Q: The target is the transamidase GatB domain protein: MTIKERLNNDIKEAMRAKEKELLTTLRLITAAVKQVEVDERIEVDDERMLVILDKMSKQRKESIAQYEKANRDDLVAQEQFELDVLKNYLPEPLSAVEIEKMINTAITETGATKMADMGKVMALLKPNLQGRADMAQVSALIKAKLN

The starting nanobody, numbered sequentially along its chain, is: EVQLVESGGGLVQAGGSLRLFCAASGFTFKFYPMAWLRQAPGKRREWVADINSVGRTKYADSVKDRFTISRDNAKNTVSLQMNSLKPEDTAIYFCARLPPNYIYYGNIIPEDNTYWGQGTQVTVSS

Here is the predicted structure of the unmutated complex.
Amino acid sequence: MTIKERLNNDIKEAMRAKEKELLTTLRLITAAVKQVEVDERIEVDDERMLVILDKMSKQRKESIAQYEKANRDDLVAQEQFELDVLKNYLPEPLSAVEIEKMINTAITETGATKMADMGKVMALLKPNLQGRADMAQVSALIKAKLN
Amino acid sequence: EVQLVESGGGLVQAGGSLRLFCAASGFTFKFYPMAWLRQAPGKRREWVADINSVGRTKYADSVKDRFTISRDNAKNTVSLQMNSLKPEDTAIYFCARLPPNYIYYGNIIPEDNTYWGQGTQVTVSS
């Protein structure tokens, strides 16, 4: 079952159970998916879905940080709920040890030695890391290894 | 309608183990934080453990390292594994659905939009 199919089934269940707050959050996801499908003239598959969900998750994490700074615990709770819903559709995160091992393997397999090789390393890693790791952090770790 | 049905309670000797189960229905279970509460005779209902929709757990100090909360989103169940039981664990144990956007205040369970079942009795003999 694709992520999109799971999402649609969850929306139907939330509608039947009259779970308005959950339904609102699920519909934010479908709106983002439909926007991508229109803008790029594609049908969103699971790989593209993970990219969309990661972006939405990053936005919630940034909002949480700002609301915590402003002592707005009510807004933190709302954003945390939305973040938890998004995470339900993402695979389990990789540990720091697993990420470093995969980076080292990718550097070895591509023969990467310099920053010009970053694109090759990232292309090899992205299918296995999308939705399971912070890609900005991964990029920084690769840069540190390539000098 | 939200329904929570607890089971697995009973009589057990001190130092023993027991596993409680909660069957949930009437809502989209996998998106809701769930909790176990207990009420000992003559005492107020107290929070024991909770688990959010993505599996993050918290425990009361009195049960930490002895109890394990878990959930099965495919079967719509919450479990509480209770090890090294003590007579002070004697209580009626309740499964609860917490509000989807609850605010955690230490051991305090939110008043609004919390649902719980009828409970299951756990009795620990010395």

A: All structures and binding effects here are computed predictions, and none has been checked by experiment.

Q: Would you expect G26D, in CDR1, to help this binder engage the target?

A: No, predicted engagement seems unaffected. The binder's Gly26 only grazes the target's Ala17, and aspartate does the same, so the added charge apparently has little to interact with. The starting design remains the current lead.

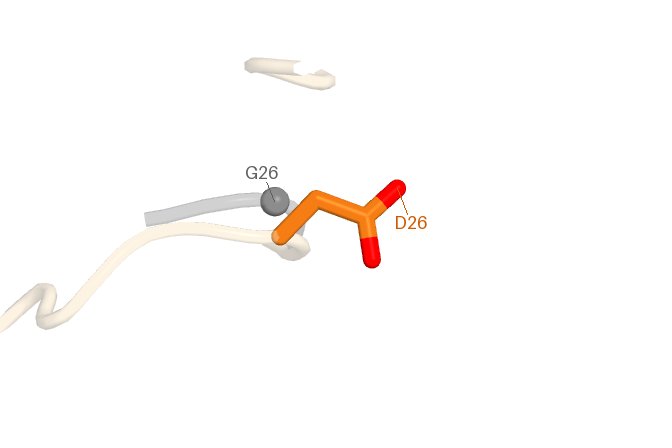
G26D is shown with the old residue in gray and the new in orange; target residues, blue in close-ups, are too distant to be drawn here. Here and below, any dashes link polar atoms that lie close in one sampled model; the discussion ignores those that don't recur across predictions.

Q: In which direction does F31T push binding?

A: Downward, by prediction. Phe31 in CDR1 nestles against the target's Asp10, Leu22, Val85, Asn88 and Tyr89, all on helices. With threonine, the model finds no reliable binding position. A small polar side chain probably cannot cover this partly hydrophobic patch as the ring does.

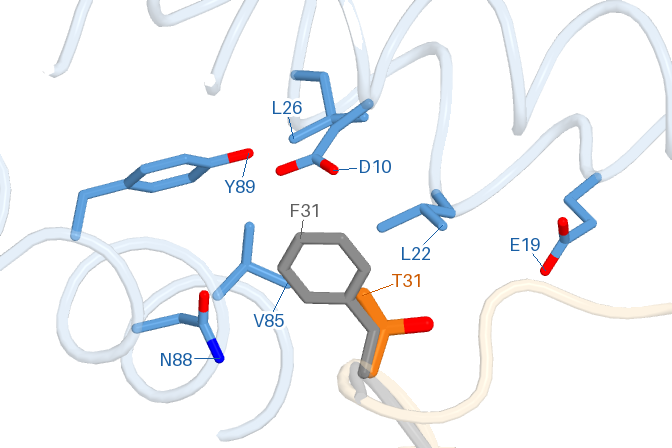
F31T is overlaid on the earlier pose, with target residues including Leu22, Val85 and Tyr89.

Q: For binding to the target, is the T28Y variant an upgrade or a downgrade?

A: A predicted downgrade. Thr28 in CDR1 rests against the target's Glu13 and Leu22 and hydrogen-bonds to its loop residue Glu19, partly through backbone. The tyrosine variant cannot be placed with confidence, perhaps because its long ring carries the hydroxyl too far out to keep that bonding.

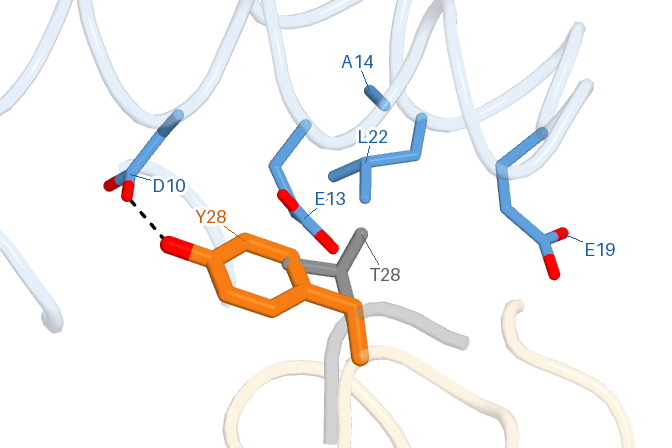
T28Y is shown with target residues including Glu13, Glu19 and Leu22.

Q: Would you expect T28S to help the binder engage?

A: Yes, it should help greatly. Serine gives up threonine's packing against the target's Glu13 and Leu22 but keeps the hydrogen bonds to Glu19, while Ile103 in CDR3 gains contact with the target's Ala77. Dropping the methyl branch while keeping the hydroxyl may let the binder settle more comfortably. This variant becomes the current lead.

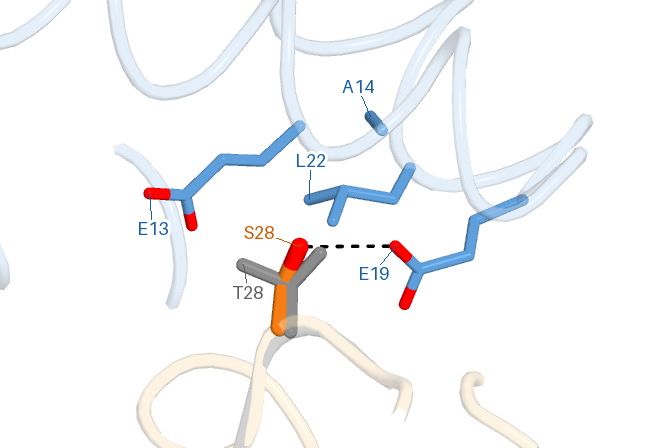
T28S is shown beside the target's Glu13, Ala14, Glu19 and Leu22.

Q: Which way does P100K, in CDR3, move binding?

A: Sharply downward, in the prediction. In the current lead, Pro100 lies against the target's Glu21 and Phe81; with lysine, no dependable complex emerges. Although a positive charge might seem suited to Glu21, proline's compact, rigid ring probably matters more, both against Phe81 and for the loop's shape.

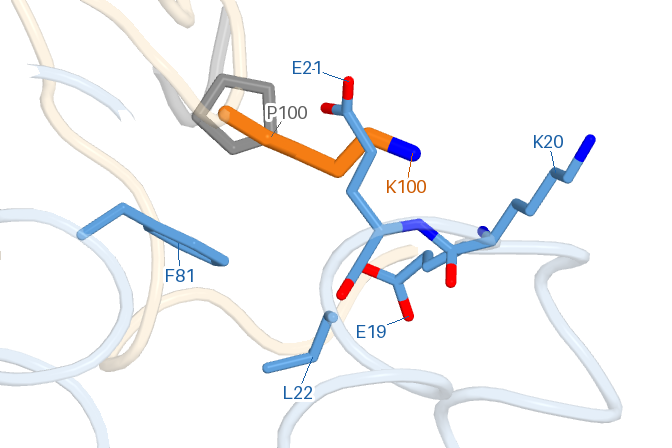
P100K is overlaid on the earlier pose, with target residues including Glu21 and Phe81.

Q: Is F31W an upgrade or a downgrade for binding?

A: A large predicted downgrade. Tryptophan keeps phenylalanine's partners and also reaches the target's Leu26, but the binder shifts. Its Ser28 trades the hydrogen bonds to the target's Glu19 for bonding to Glu13, while its Pro100 and Asn101 pick up the target's Glu19 and Glu21, respectively. The larger ring seems to gain contact at the cost of a better arrangement nearby.

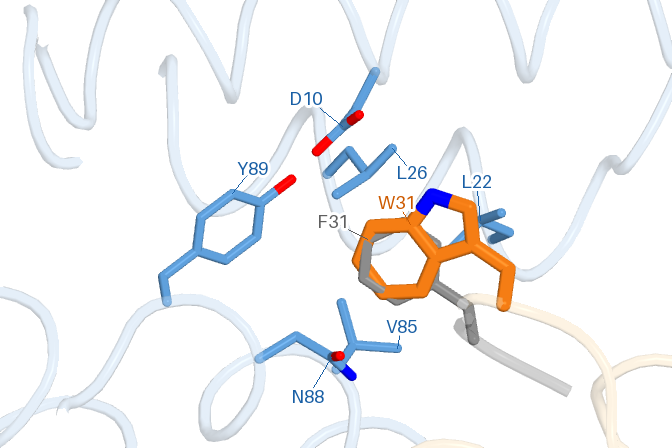
F31W is shown with target residues including Leu22, Leu26 and Tyr89.

Q: Would you expect K30L to help engagement?

A: No, it should hinder it severely. Lys30 in CDR1 forms a salt bridge with the target's Asp10, though it also sits near the positive Arg6. Leucine removes both the attraction and the repulsion, and the binder's placement becomes uncertain, suggesting that the salt bridge outweighs the unfavorable neighbor.

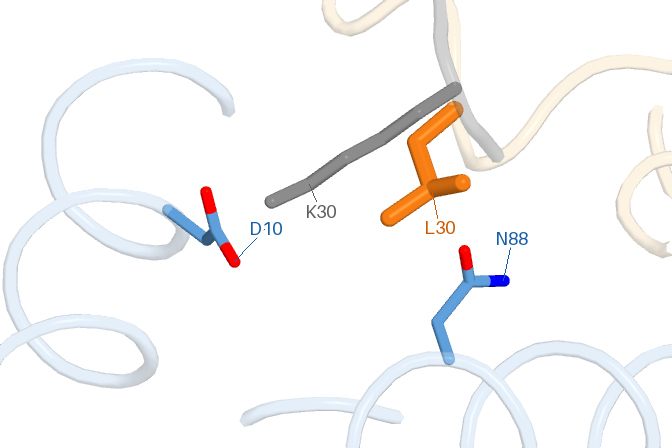
K30L is overlaid on the earlier pose beside the target's Asp10 and Asn88.

Q: In which direction does S28D push binding?

A: Steeply downward, as modeled. The binder's Ser28 hydrogen-bonds to the target's Glu19, whereas the aspartate variant has no trustworthy pose. A likely reason is that it replaces a hydrogen-bond donor with a negative charge beside the target's acidic Glu19 and Glu13.

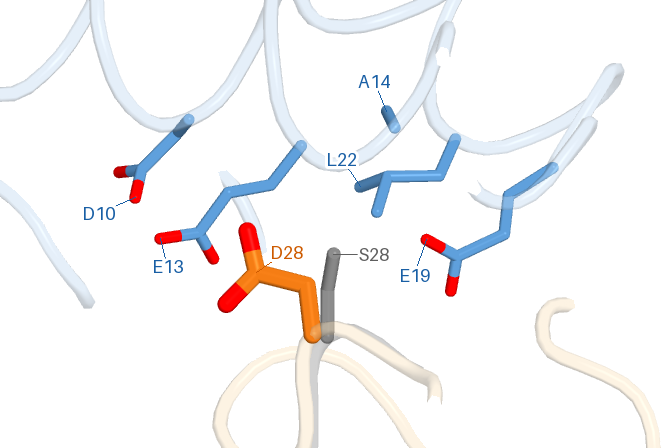
S28D is overlaid on the earlier pose, with target residues including Glu13 and Glu19.

Q: Is the Y104R variant an upgrade or a downgrade?

A: A predicted upgrade. Neither tyrosine nor arginine at this CDR3 position keeps a consistent contact with the target, so the contacts do not explain the gain. Extra positive charge might suit the largely acidic site, but that is conjecture. The current lead now carries T28S/Y104R.

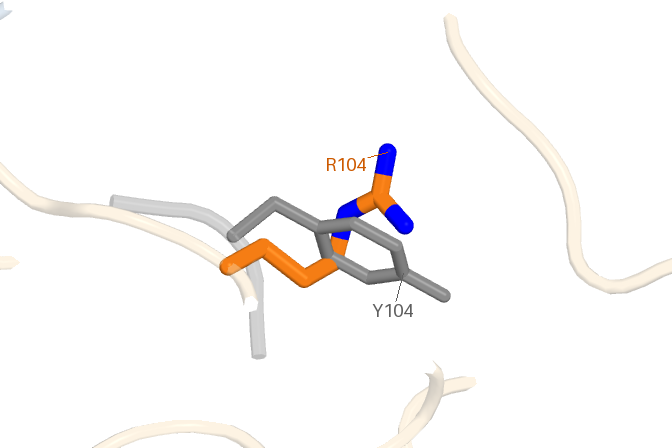
Y104R is shown with no target residue near enough to be drawn.

Q: Would you expect P100A to help the binder engage?

A: No, it should hinder engagement. Alanine still meets the target's Phe81, as proline does, but the binder's Ile103 loses its contact with the target's Ala77. Proline restricts the backbone, so it may be holding the rest of CDR3 in a useful shape.

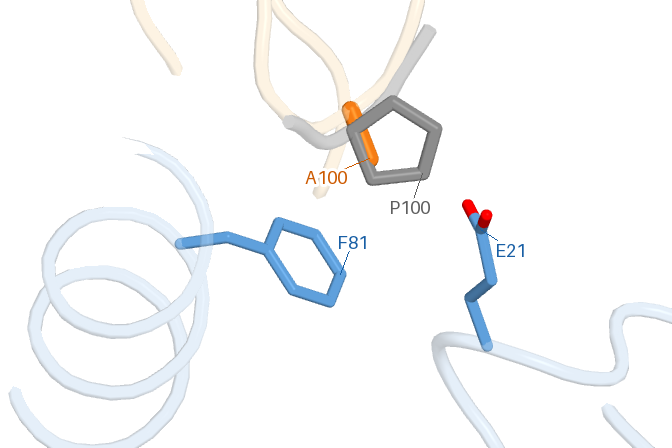
P100A is shown beside the target's Glu21 and Phe81.

Q: Which way does F31L push binding?

A: Far downward, by prediction. The binder's Phe31 spans the target's Asp10, Leu22, Val85, Asn88 and Tyr89, while leucine yields no convincing complex. Hydrophobicity alone appears insufficient: with threonine and tryptophan also faring worse, the patch seems to favor a flat ring of phenylalanine's size.

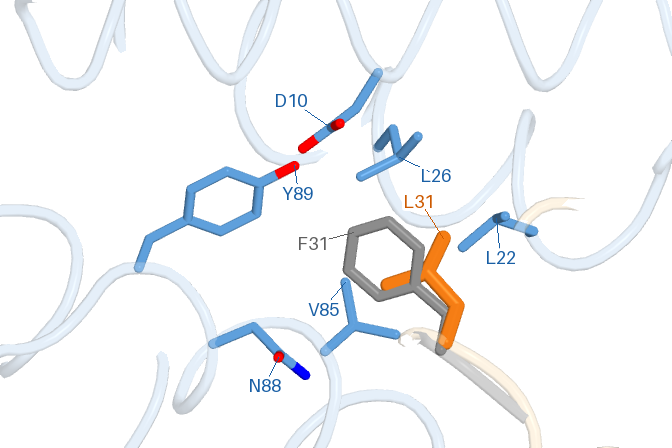
F31L is overlaid on the earlier pose, with target residues including Leu22, Val85 and Tyr89.

Q: For binding, is Y32Q an upgrade or a downgrade?

A: A major downgrade is expected. Tyr32 in CDR1 both leans on the target's Glu19 and hydrogen-bonds to it. Glutamine merely brushes Glu19 and Leu22. It can donate hydrogen bonds too, but its flexible chain probably cannot replace a ring that supplies a broad surface and holds the donor in place.

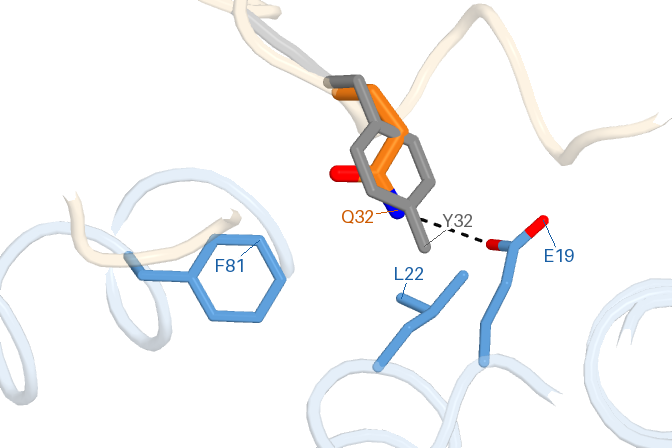
Y32Q is shown beside the target's Glu19, Leu22 and Phe81.

Q: Would you expect G26I to help engagement?

A: No, it should hinder it badly. Where glycine skims the target's Ala17, isoleucine skims Glu19, and the binder moves. Its Phe27 gains packing against the target's Glu13, Ala14 and Leu22, but its Ser28 loses the backbone hydrogen bond to Glu19, and its Lys30 and Phe31 both lose the target's Asp10. Since aspartate is tolerated here in the starting design, the trouble may be isoleucine's branched, hydrophobic bulk.

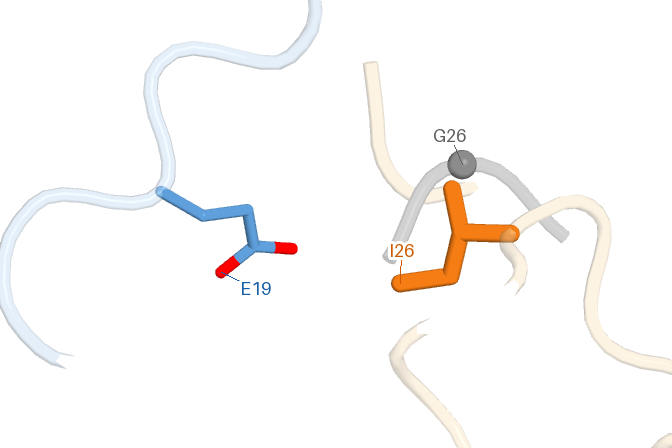
G26I is shown near the target's Glu19, with the old binder overlaid on the new pose.

Q: In which direction does F27N push binding?

A: Strongly downward, in the model. Phe27 in CDR1 makes only glancing contact with the target's Glu13, Ala17 and Glu19, yet asparagine leaves the binder without a reliable placement. Such light contacts do not explain the loss; the ring may instead support the shape of CDR1.

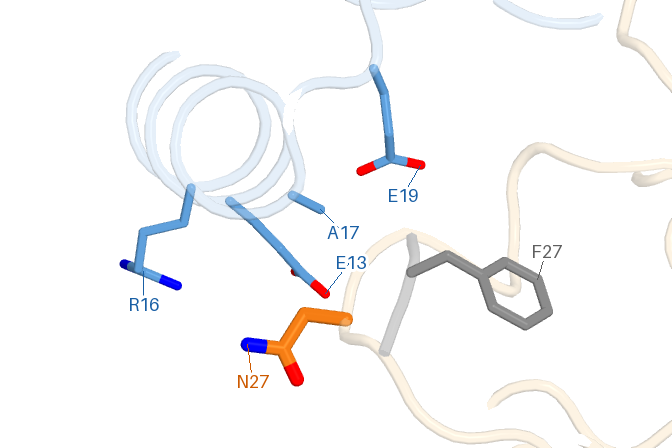
F27N is overlaid on the earlier pose beside the target's Glu13, Arg16, Ala17 and Glu19.

Q: Is the S28L variant an upgrade or a downgrade?

A: A computed downgrade. Leucine presses against the target's Glu13, Ala14 and Leu22, and the binder's Arg97 gains a salt bridge to the target's Glu19, but serine's hydrogen bonds to that glutamate are gone. The new contacts apparently do not make up for them.

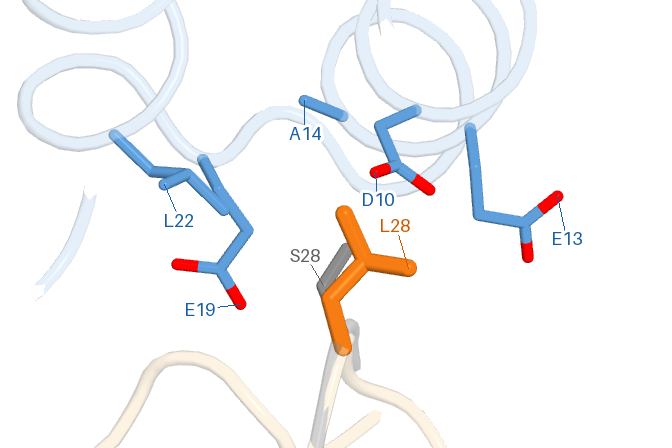
S28L is shown with target residues including Glu13, Ala14, Glu19 and Leu22.

Q: Would you expect F27D to help the binder engage?

A: No, it should hinder engagement greatly. The ring's faint contacts with the target's Glu13, Ala17 and Glu19 give way to an uncertain pose. Repulsion from the glutamates could contribute, but neutral asparagine also fares badly, which points to loss of the ring as the shared cause.

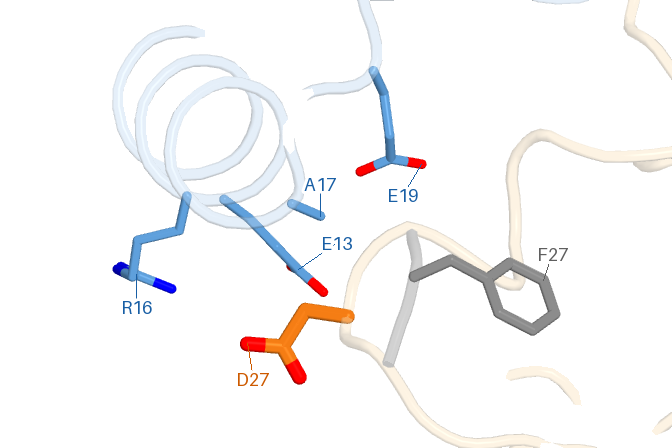
F27D is overlaid on the earlier pose beside the target's Glu13, Arg16, Ala17 and Glu19.

Q: Which way does N52S, in CDR2, move binding?

A: Upward, by prediction. Asparagine and serine each only just reach the target's Asp84. Elsewhere, the binder's Arg56 gains packing against the target's Gln80, while its Ile103 leaves the target's Ala77. The smaller side chain may give CDR2 room to settle against that helix. The current lead becomes T28S/N52S/Y104R.

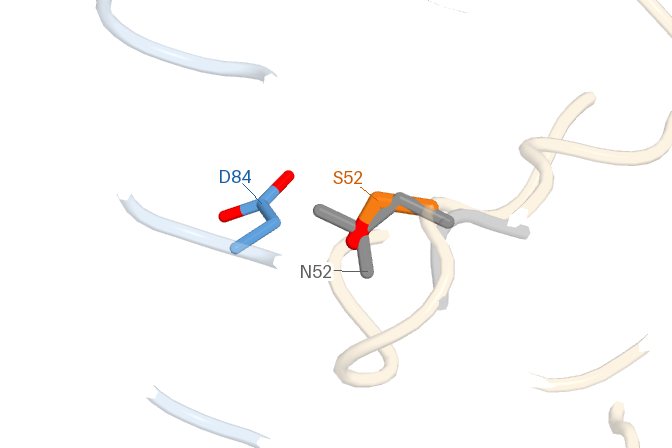
N52S is shown beside the target's Asp84.

Q: For binding to the target, is Y32E an upgrade or a downgrade?

A: A severe predicted downgrade. The binder loses Tyr32's hydrogen bond and packing with the target's Glu19 and puts a negative charge next to it. Repulsion probably plays a part, though the glutamine result suggests that losing tyrosine is costly by itself.

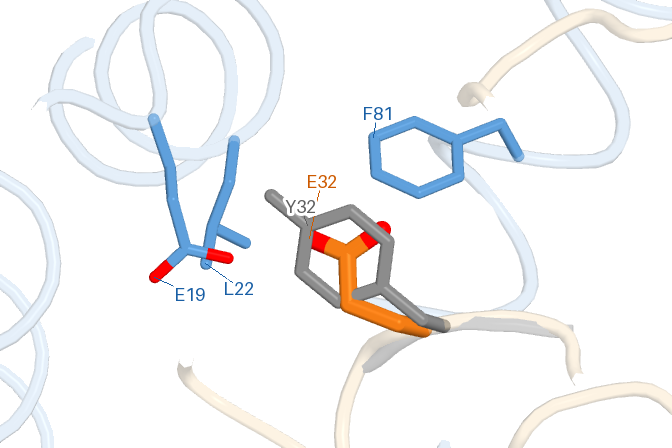
Y32E is shown beside the target's Glu19, Leu22 and Phe81.

Q: Which design comes out best overall?

A: T28S/N52S/Y104R, which is predicted to bind far better than the start and has a confidently modeled interface. Its sequence is: EVQLVESGGGLVQAGGSLRLFCAASGFSFKFYPMAWLRQAPGKRREWVADISSVGRTKYADSVKDRFTISRDNAKNTVSLQMNSLKPEDTAIYFCARLPPNYIRYGNIIPEDNTYWGQGTQVTVSS

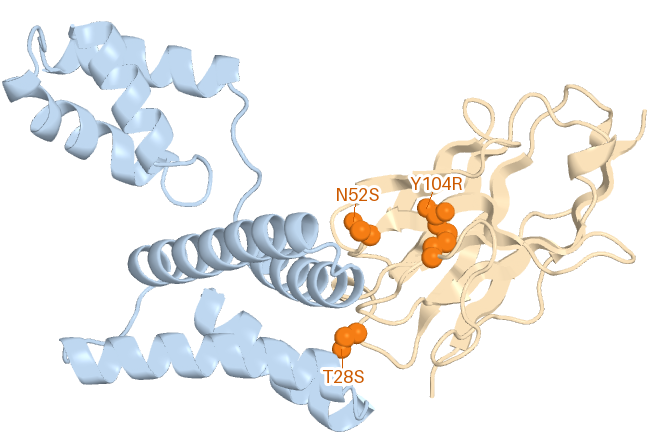
The final complex is shown with the target in pale blue, the binder in pale orange and the side chains of T28S/N52S/Y104R as orange spheres.

Q: What does this target want from a binder?

A: The predictions favor an interface centered on CDR1. The binder's Phe31 covers the target patch around Leu22, Val85 and Tyr89, and its Lys30 offers a positive charge to the target's Asp10. A small hydroxyl side chain at binder position 28 and tyrosine at 32 hold the target's Glu19 through hydrogen bonds. Phenylalanine is also favored at 27, despite its slight contact.

In CDR3, the predictions favor a rigid Pro100 against the target's Phe81, and arginine over tyrosine at 104 for reasons the contacts leave open. In CDR2, they favor serine over asparagine at 52. In the final model, the binder's Val54 and Arg56 also meet the target around Asp84, the arginine through a salt bridge, and its Asn101 and Ile103 lie along the target's Asp73, Asp74 and Ala77, though no trial varies those binder positions.

The predictions argue against acidic side chains at binder positions 27, 28 and 32, bulky ones at 28, isoleucine at 26, and giving up Lys30, Pro100 or the rings at 27 and 32. At 31, both smaller and larger replacements fare worse, so added contact is best judged by what it displaces elsewhere.